A tryptophan sits in a loop of this target, a bacterial ASCH domain-containing protein, among methionines and acidic residues. The binder set against it was a helical minibinder of 81 residues. All structures and outcomes here came from a predictive model, and real binding may differ.

Target sequence: MLKNVEVFWQNFLDKHELDMLMPDVWMFGDGSSEMGNRLGQLVVSGRKTATCSSLDIYKMEEEQLPKAGQYDIILDGQSQPLAIIRTTKVEIMPMNKVSESFAQAEGEGDLTLDYWYEEHARFFKEELAPYQLQFYPDMLLVCQSFEVVDLYTEKE

Starting binder: SWLARSPALQDRAGSRALQRLFFNVERYRARSPDGLERALEDLRAFRRRRPGLSRSFIREVLEAILEEFGAPPDAGADILD

Predicted starting complex, target first:
Amino acid sequence: MLKNVEVFWQNFLDKHELDMLMPDVWMFGDGSSEMGNRLGQLVVSGRKTATCSSLDIYKMEEEQLPKAGQYDIILDGQSQPLAIIRTTKVEIMPMNKVSESFAQAEGEGDLTLDYWYEEHARFFKEELAPYQLQFYPDMLLVCQSFEVVDLYTEKE
Amino acid sequence: SWLARSPALQDRAGSRALQRLFFNVERYRARSPDGLERALEDLRAFRRRRPGLSRSFIREVLEAILEEFGAPPDAGADILD
């Protein structure tokens, strides 16, 4: 797993004549293989071009907010490299103010705002519990738009 | 992967942070002569930031780290306090 990720990143750097440290490596979803594979395939297919996170969790982790131009390495549900994404836009907004176009860009379900809100309310209740944080309808989200800039292929 | 070997580690809570933890564990084991100590310090910080995680879950994470290093089963036991 580590070797495949490092090779994937180095090949990306070589292709684009870049020299930079390896970015964060993570999987979409709740940590389950099923959700990681499902959301990862939406990214690979181009249906998912946005994601959001709890601002409160960023604060609890003492992490810097994402920036436009940053890269991330995405894993599949089996912890193998899947894609490299580049963040194109970052907005902080209340969850109950998320637009229909953003919900569509998240790529899930019937692409409606109602589906997006119901799924994300359930998701965030689970994500906040380890931090002993409560869900509320207007909690602030860190909303990222992104593009796929490379796809992982196993060398033959 | 070590993540797939333990059903408790597939718990939905803290999934992105847990993945980062184990990615770094793999790096430390491969590249750091003090890799176990760095991994245990990361687990201490991980638990400290997530007081809602159960002691039994933290024990599962600790045991997975110790297995990766081939370390004694009582190493880092203070983390569970």

That tryptophan, the target's Trp26, lay against Arg16 of the binder's second helix. Farther along the helix, Phe23 met the target's Met1, Leu2, Met22 and Val25, while the loop after the binder's third helix reached target residues Pro130 to Gln132. Each round mutated the incumbent, the best design so far, and was compared with it.

## Round 1: positions 49 and 51

Glutamate in place of Arg49, in the third helix, and leucine in place of Pro51, in the following loop, left the modelled likelihood of binding about the same. Position 49 traded its salt bridge with the target's Glu61 for contact with Glu62, and Leu51 let go of the target's Gln132. The binder shifted, and new contacts, including Arg12 against the target's Pro130, may have offset the losses. The starting design remained the incumbent.

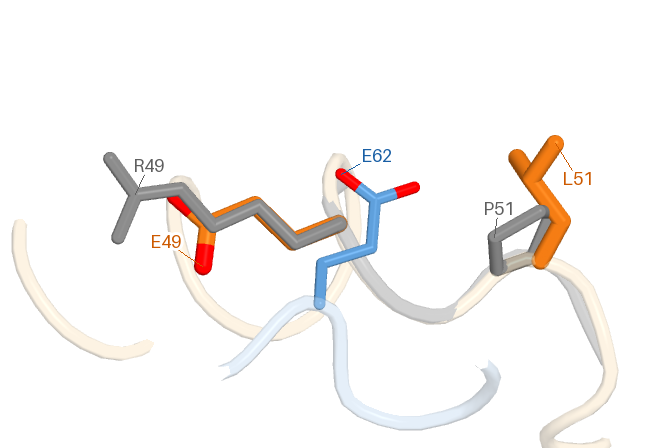
Glutamate for Arg49 and leucine for Pro51 near target Glu62, with the old binder laid onto the new pose; old side chains are gray, new ones orange and target residues blue. Each close-up shows one of several predicted models, with close polar atoms joined by dashes; only those that persist from model to model count as bonds in the text.

## Round 2: positions 6, 7 and 11

The first helix received lysine in place of Ser6, arginine in place of Pro7 and glutamine in place of Asp11. By the model, this design was more likely to bind. Lys6 and Arg7, whose predecessors made no lasting contact, brushed the target, Lys6 at Met1 and Ser79 and Arg7 at Gln78. Asp11 had grazed the target's Asp30, whereas Gln11 rested on Ser32. Longer reach and relief of acid-acid repulsion may both have helped, and all three mutations were carried forward.

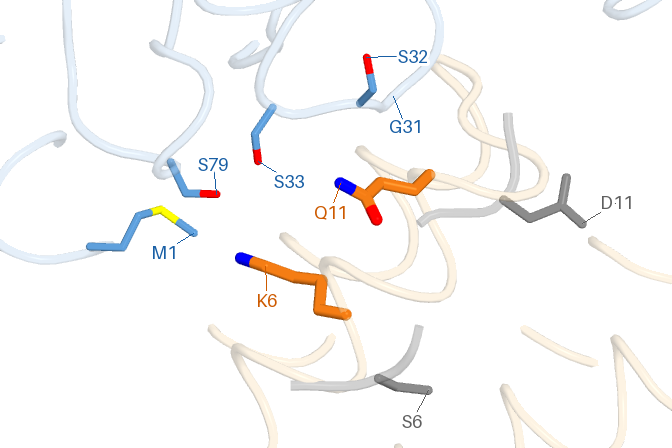
Glutamine for Asp11 and lysine for Ser6, with target Met1, Ser32 and Ser79.

## Round 3: positions 6 and 51

With glutamate in place of Lys6 and phenylalanine in place of Pro51, the model rated binding far less likely. The binder's Glu6 lost the light touch on target Met1 and Ser79. Phe51 still met the target's Gln132 and added a backbone hydrogen bond to Pro130. These contacts hardly explained so large a drop, and the pair was discarded.

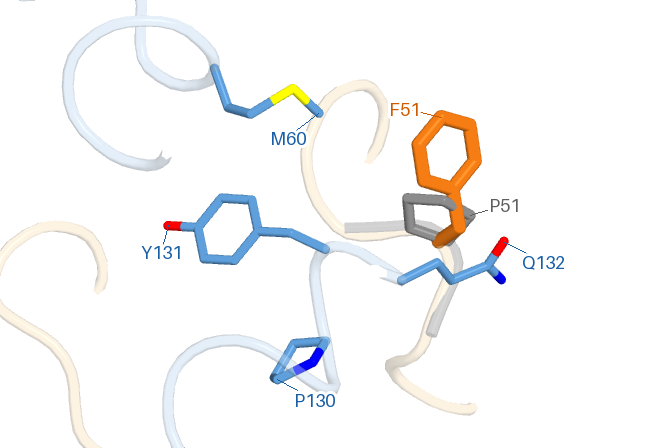
Phenylalanine for Pro51, with target Pro130, Tyr131 and Gln132.

## Round 4: positions 7 and 20

Tryptophan in place of Arg7 and isoleucine in place of Arg20, in the second helix, made the design far less likely to bind, by the model. No reliable placement of the binder emerged. Arg7 had only grazed the target's Gln78, but Arg20 had formed salt bridges with its Asp24 and Glu63, which isoleucine cannot do. That loss was a plausible cause, though untested alone. The incumbent stood.

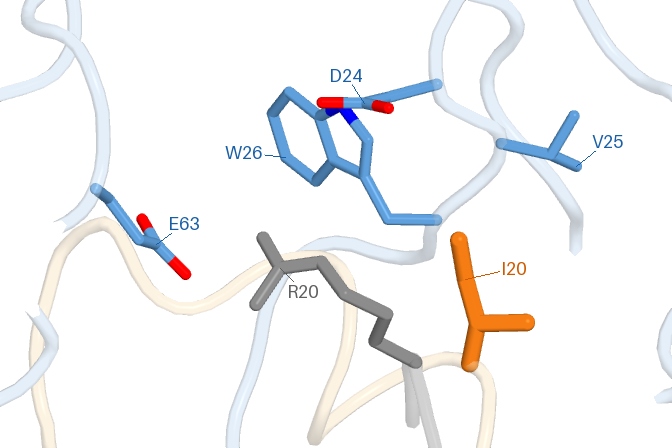
Isoleucine for Arg20, with target Asp24, Trp26 and Glu63.

## Round 5: positions 29 and 31

Lysine in place of Arg29 and histidine in place of Arg31, both in the second helix, raised the predicted likelihood of binding. Position 29 had no steady partner before or after. His31 replaced a salt bridge to the target's Glu6 with a hydrogen bond, while the binder's Phe23 gained contact with target Val5, and its Glu26 with Leu2. The helix perhaps sat more snugly on this hydrophobic patch. Both mutations joined the incumbent.

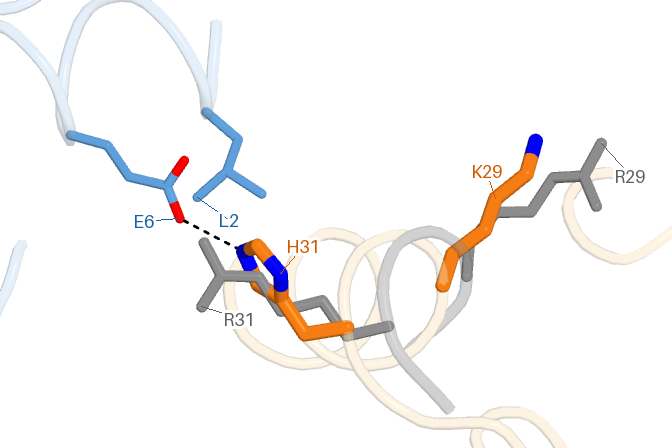
Histidine for Arg31 and lysine for Arg29, with target Leu2 and Glu6.

## Round 6: positions 11 and 53

Next came methionine in place of Gln11 and phenylalanine in place of the loop residue Leu53. Binding became far less likely in the model. Met11 only skimmed the target's Gly31 and Ser32, where glutamine had rested on Ser32, and Phe53 met the target's Pro130 as leucine had. The polar serine may prefer a polar neighbour, but either mutation could have been responsible. Neither was kept.

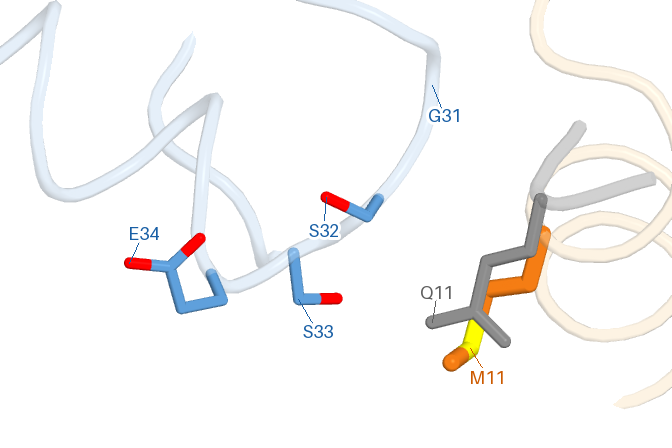
Methionine for Gln11, with target Gly31, Ser32 and Glu34.

## Round 7: positions 26 and 27

A design with isoleucine in place of Glu26 and glutamate in place of Arg27, in the second helix, was less likely to bind, by the model. Ile26 kept contact with the target's Leu2, but Glu27 scarcely reached it, and the binder's Phe23 lost target Val5. Arginine's long aliphatic stem may have covered Leu2 better than glutamate could. The incumbent was retained.

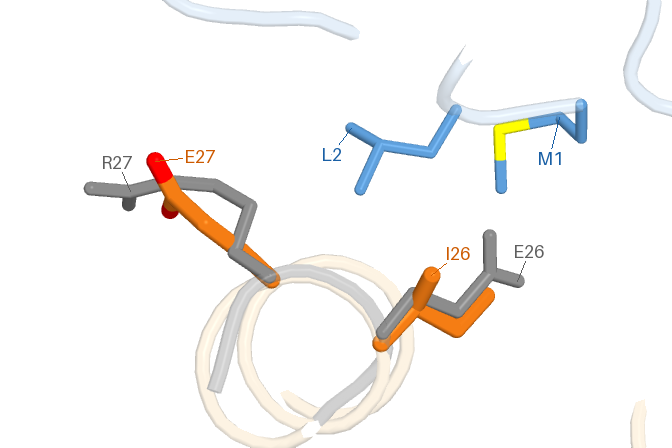
Isoleucine for Glu26 and glutamate for Arg27, with target Met1 and Leu2.

## Round 8: positions 16 and 50

Leucine in place of Arg16 and aspartate in place of the loop residue Arg50 sharply lowered the computed likelihood of binding. The model could not place the binder with confidence. Arg16 had lain on the target's Trp26, a natural partner for a flat cationic group. Arg50 had paired with the target's Glu61, hydrogen-bonded to Tyr131 and leaned on both Tyr131 and Pro130. Aspartate there would probably repel Glu61. Both mutations were dropped.

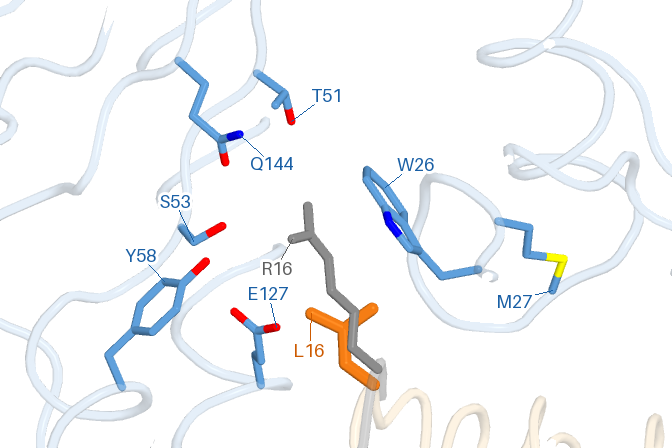
Leucine for Arg16, laid onto the earlier design's pose, with target Trp26, Met27 and Glu127.

## Round 9: positions 14, 19 and 53

This round put tryptophan in place of the loop residue Gly14, leucine in place of Gln19 in the second helix, and arginine in place of Leu53. The model judged the result much less likely to bind. Where glycine had hardly touched, Trp14 spread over the target's Met27 and Gly29 to Gly31, while Arg53 stayed on Pro130. Leu19 kept target Trp26 and reached Leu75, but gave up glutamine's hydrogen bond to the Met27 backbone. That loss, or loop strain from replacing glycine, may have outweighed the added contact. Nothing was carried forward.

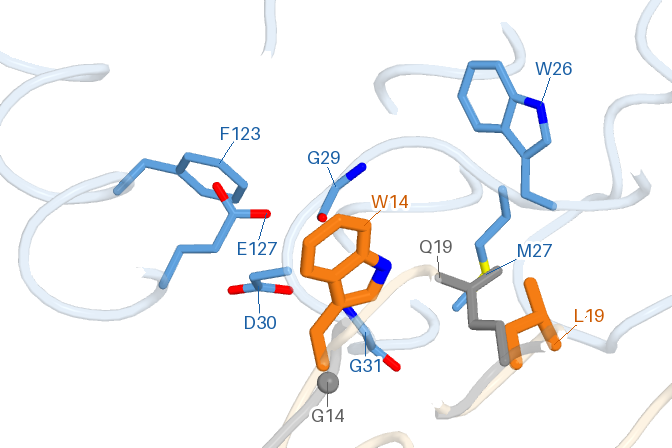
Tryptophan for Gly14 and leucine for Gln19, with target Trp26, Met27 and Asp30.

## Round 10: positions 10 and 51

Serine in place of Gln10, in the first helix, and phenylalanine in place of Pro51 left the design far less likely to bind, by the model. The shorter serine weakened contact with the target's Gly31. Phe51 left target Gln132 and merely brushed Met60, and the binder's Gly52 lost its backbone hydrogen bond to Pro130. Proline's rigidity may have helped position this loop. The incumbent stayed.

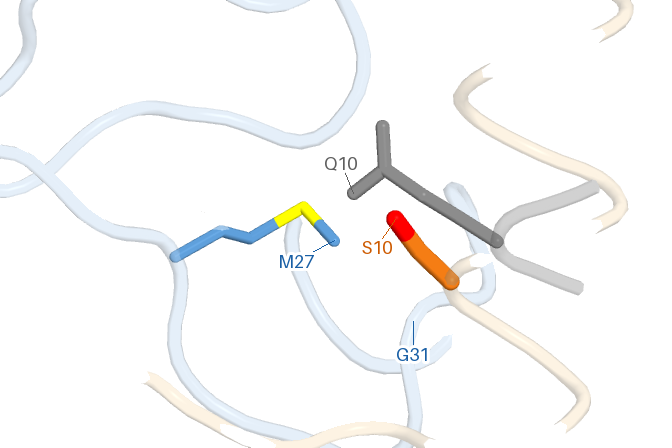
Serine for Gln10, with target Met27 and Gly31.

## Round 11: positions 11 and 30

Predicted binding became much less likely with leucine in place of Gln11 and glutamine in place of Ala30, in the second helix. Leu11 still sat on the target's Ser32, and Gln30 met its Leu2 more fully than alanine had. The contacts offered no explanation, although this echoed round 6, which also made position 11 hydrophobic. The pair was set aside.

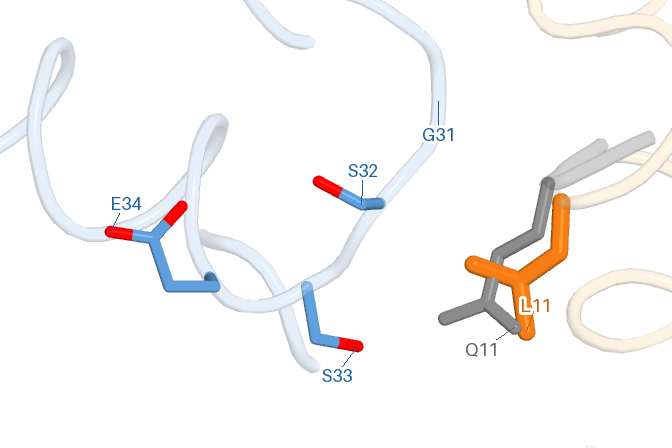
Leucine for Gln11, with target Gly31, Ser32 and Ser33.

## Round 12: positions 19 and 49

Asparagine in place of Gln19 and histidine in place of Arg49 gave a design far less likely to bind, by the model. Asn19, one carbon shorter, lost both the target's Trp26 and the hydrogen bond to its Met27 backbone. His49 exchanged the salt bridge to target Glu61 for a hydrogen bond. Since round 1 had tolerated losing that bridge, position 19 seemed the likelier cause. The incumbent was unchanged.

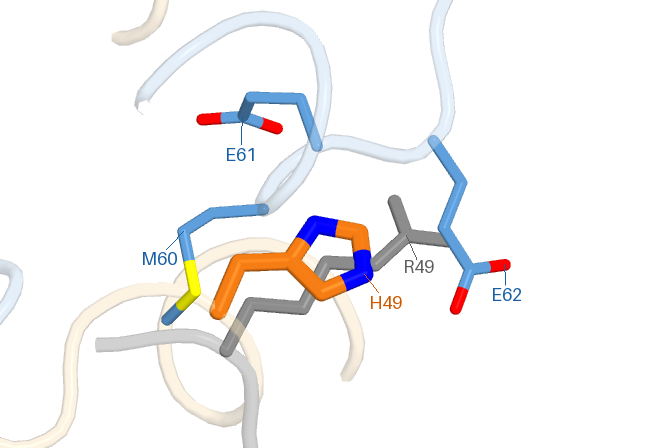
Histidine for Arg49, with target Met60, Glu61 and Glu62.

## Round 13: positions 10 and 50

Leucine in place of Gln10 and lysine in place of Arg50 made binding more likely, by the model. Leu10 lay on the target's Gly31 as glutamine had, perhaps covering the exposed backbone more favorably. Lys50 stayed on target Pro130 and Tyr131 but gave up the salt bridge to Glu61 and the hydrogen bond to Tyr131. The contacts alone did not account for the gain. This became the incumbent.

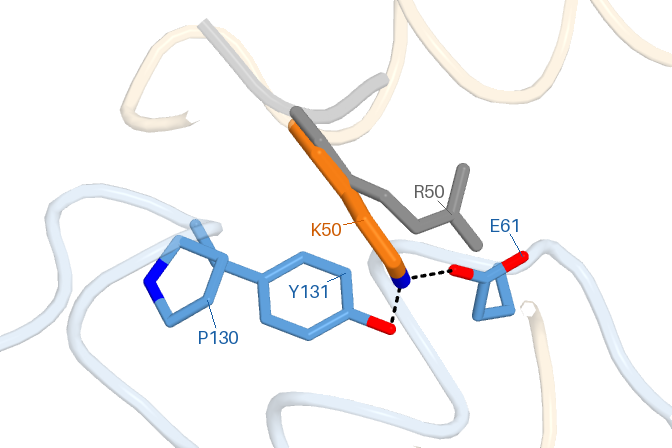
Lysine for Arg50, with target Glu61, Pro130 and Tyr131.

## Round 14: positions 23, 27 and 50

With tryptophan in place of Phe23, asparagine in place of Arg27 and histidine in place of Lys50, the design was about as likely to bind as before, by the model. Trp23 held the target's Leu2, Val5 and Val25 but lost Met1 and Met22. Asn27 stayed on target Leu2, and His50 kept Pro130 and Tyr131, adding a hydrogen bond to the latter. Much of the packing survived, which probably explained the tie. The incumbent kept its place.

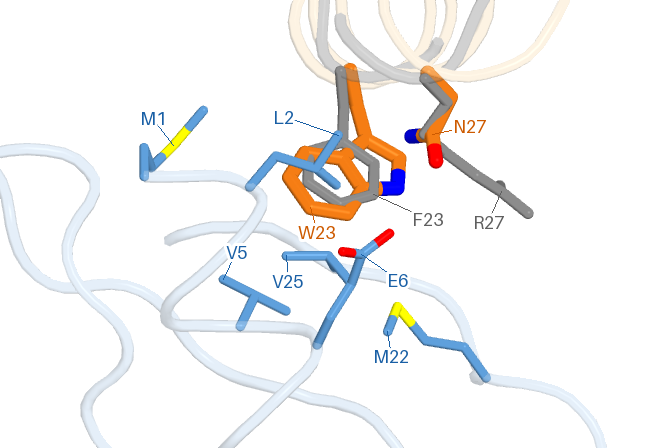
Tryptophan for Phe23 and asparagine for Arg27, with target Leu2, Val5 and Val25.

## Round 15: positions 14, 20 and 51

Histidine in place of each of Gly14, Arg20 and Pro51 cut the modelled likelihood of binding steeply. His14 gained hydrogen bonds to the target backbone at Gly29 and Gly31. However, His20 traded the salt bridge with target Glu63 for a hydrogen bond to Asp24, and His51 left Gln132. The binder shifted, pulling Arg7 from target Gln78 and Leu10 from Gly31, so bulk at position 14 may have displaced the first helix. None of the mutations was adopted.

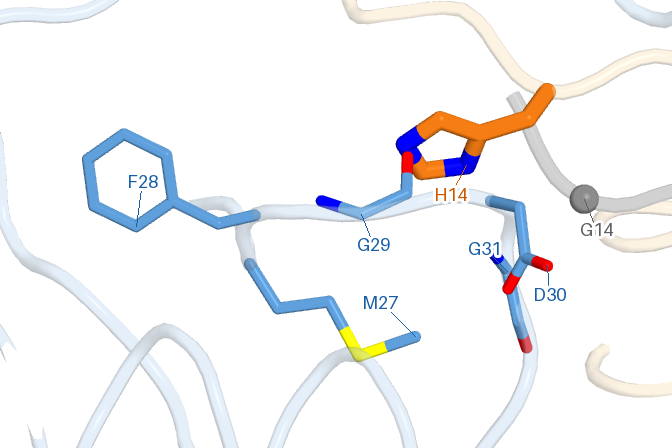
Histidine for Gly14, with target Gly29, Asp30 and Gly31.

## Round 16: positions 7 and 10

Proline in place of Arg7 and glutamine in place of Leu10 restored two starting residues. By the model, binding was far less likely. Arg7 had come to lie against the target's Gln78 and hydrogen-bond to its backbone, and proline did neither. Gln10 still met target Gly31. The contacts pointed toward position 7, without isolating it, and the incumbent stood.

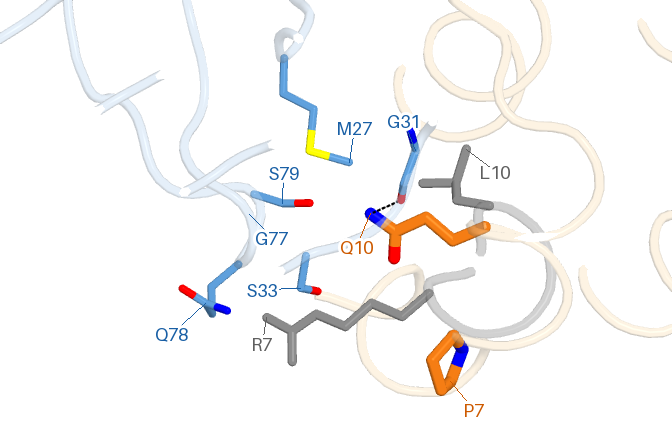
Glutamine for Leu10 and proline for Arg7, with target Gly31 and Gln78.

## The resulting design

The best design overall was that of round 13, combining Lys6, Arg7, Leu10, Gln11, Lys29, His31 and Lys50. By the model, it was far more likely to bind than the start, and its interface was predicted with confidence.

Final binder: SWLARKRALLQRAGSRALQRLFFNVERYKAHSPDGLERALEDLRAFRRRKPGLSRSFIREVLEAILEEFGAPPDAGADILD

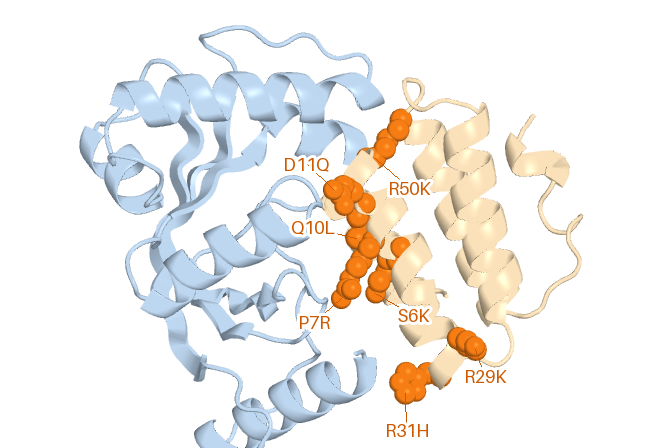
The final complex, with the target pale blue, the binder pale orange and side chains that differ from the start as orange spheres.

## What the target wanted

Mutations always came in groups, so preferences at single positions remained inferences. In the binder's second helix, the predictions favored an aromatic residue at 23 on the target's Leu2, Val5 and Val25, with positions 26 and 27 also covering Leu2 and histidine at 31 facing Glu6. They favored arginines at 16 and 20 against the target's Trp26, Asp24 and Glu63, and glutamine at 19, long and polar enough to bond to the Met27 backbone.

In the first helix, they favored arginine at 7 for target Gln78, leucine at 10 on Gly31 and glutamine at 11 on Ser32. At the target's Pro130 to Gln132, they favored lysine at binder position 50, with histidine tolerated, followed by Pro51, Gly52 and Leu53. Arg49 paired with the target's Glu61 and Glu62 but appeared replaceable.

By the same predictions, the things to avoid were bulk at binder position 14, aromatic rings at 51, hydrophobic residues at 11, acids at 6, 27 or 50, and replacing Arg7, Arg16, Gln19 or Arg20.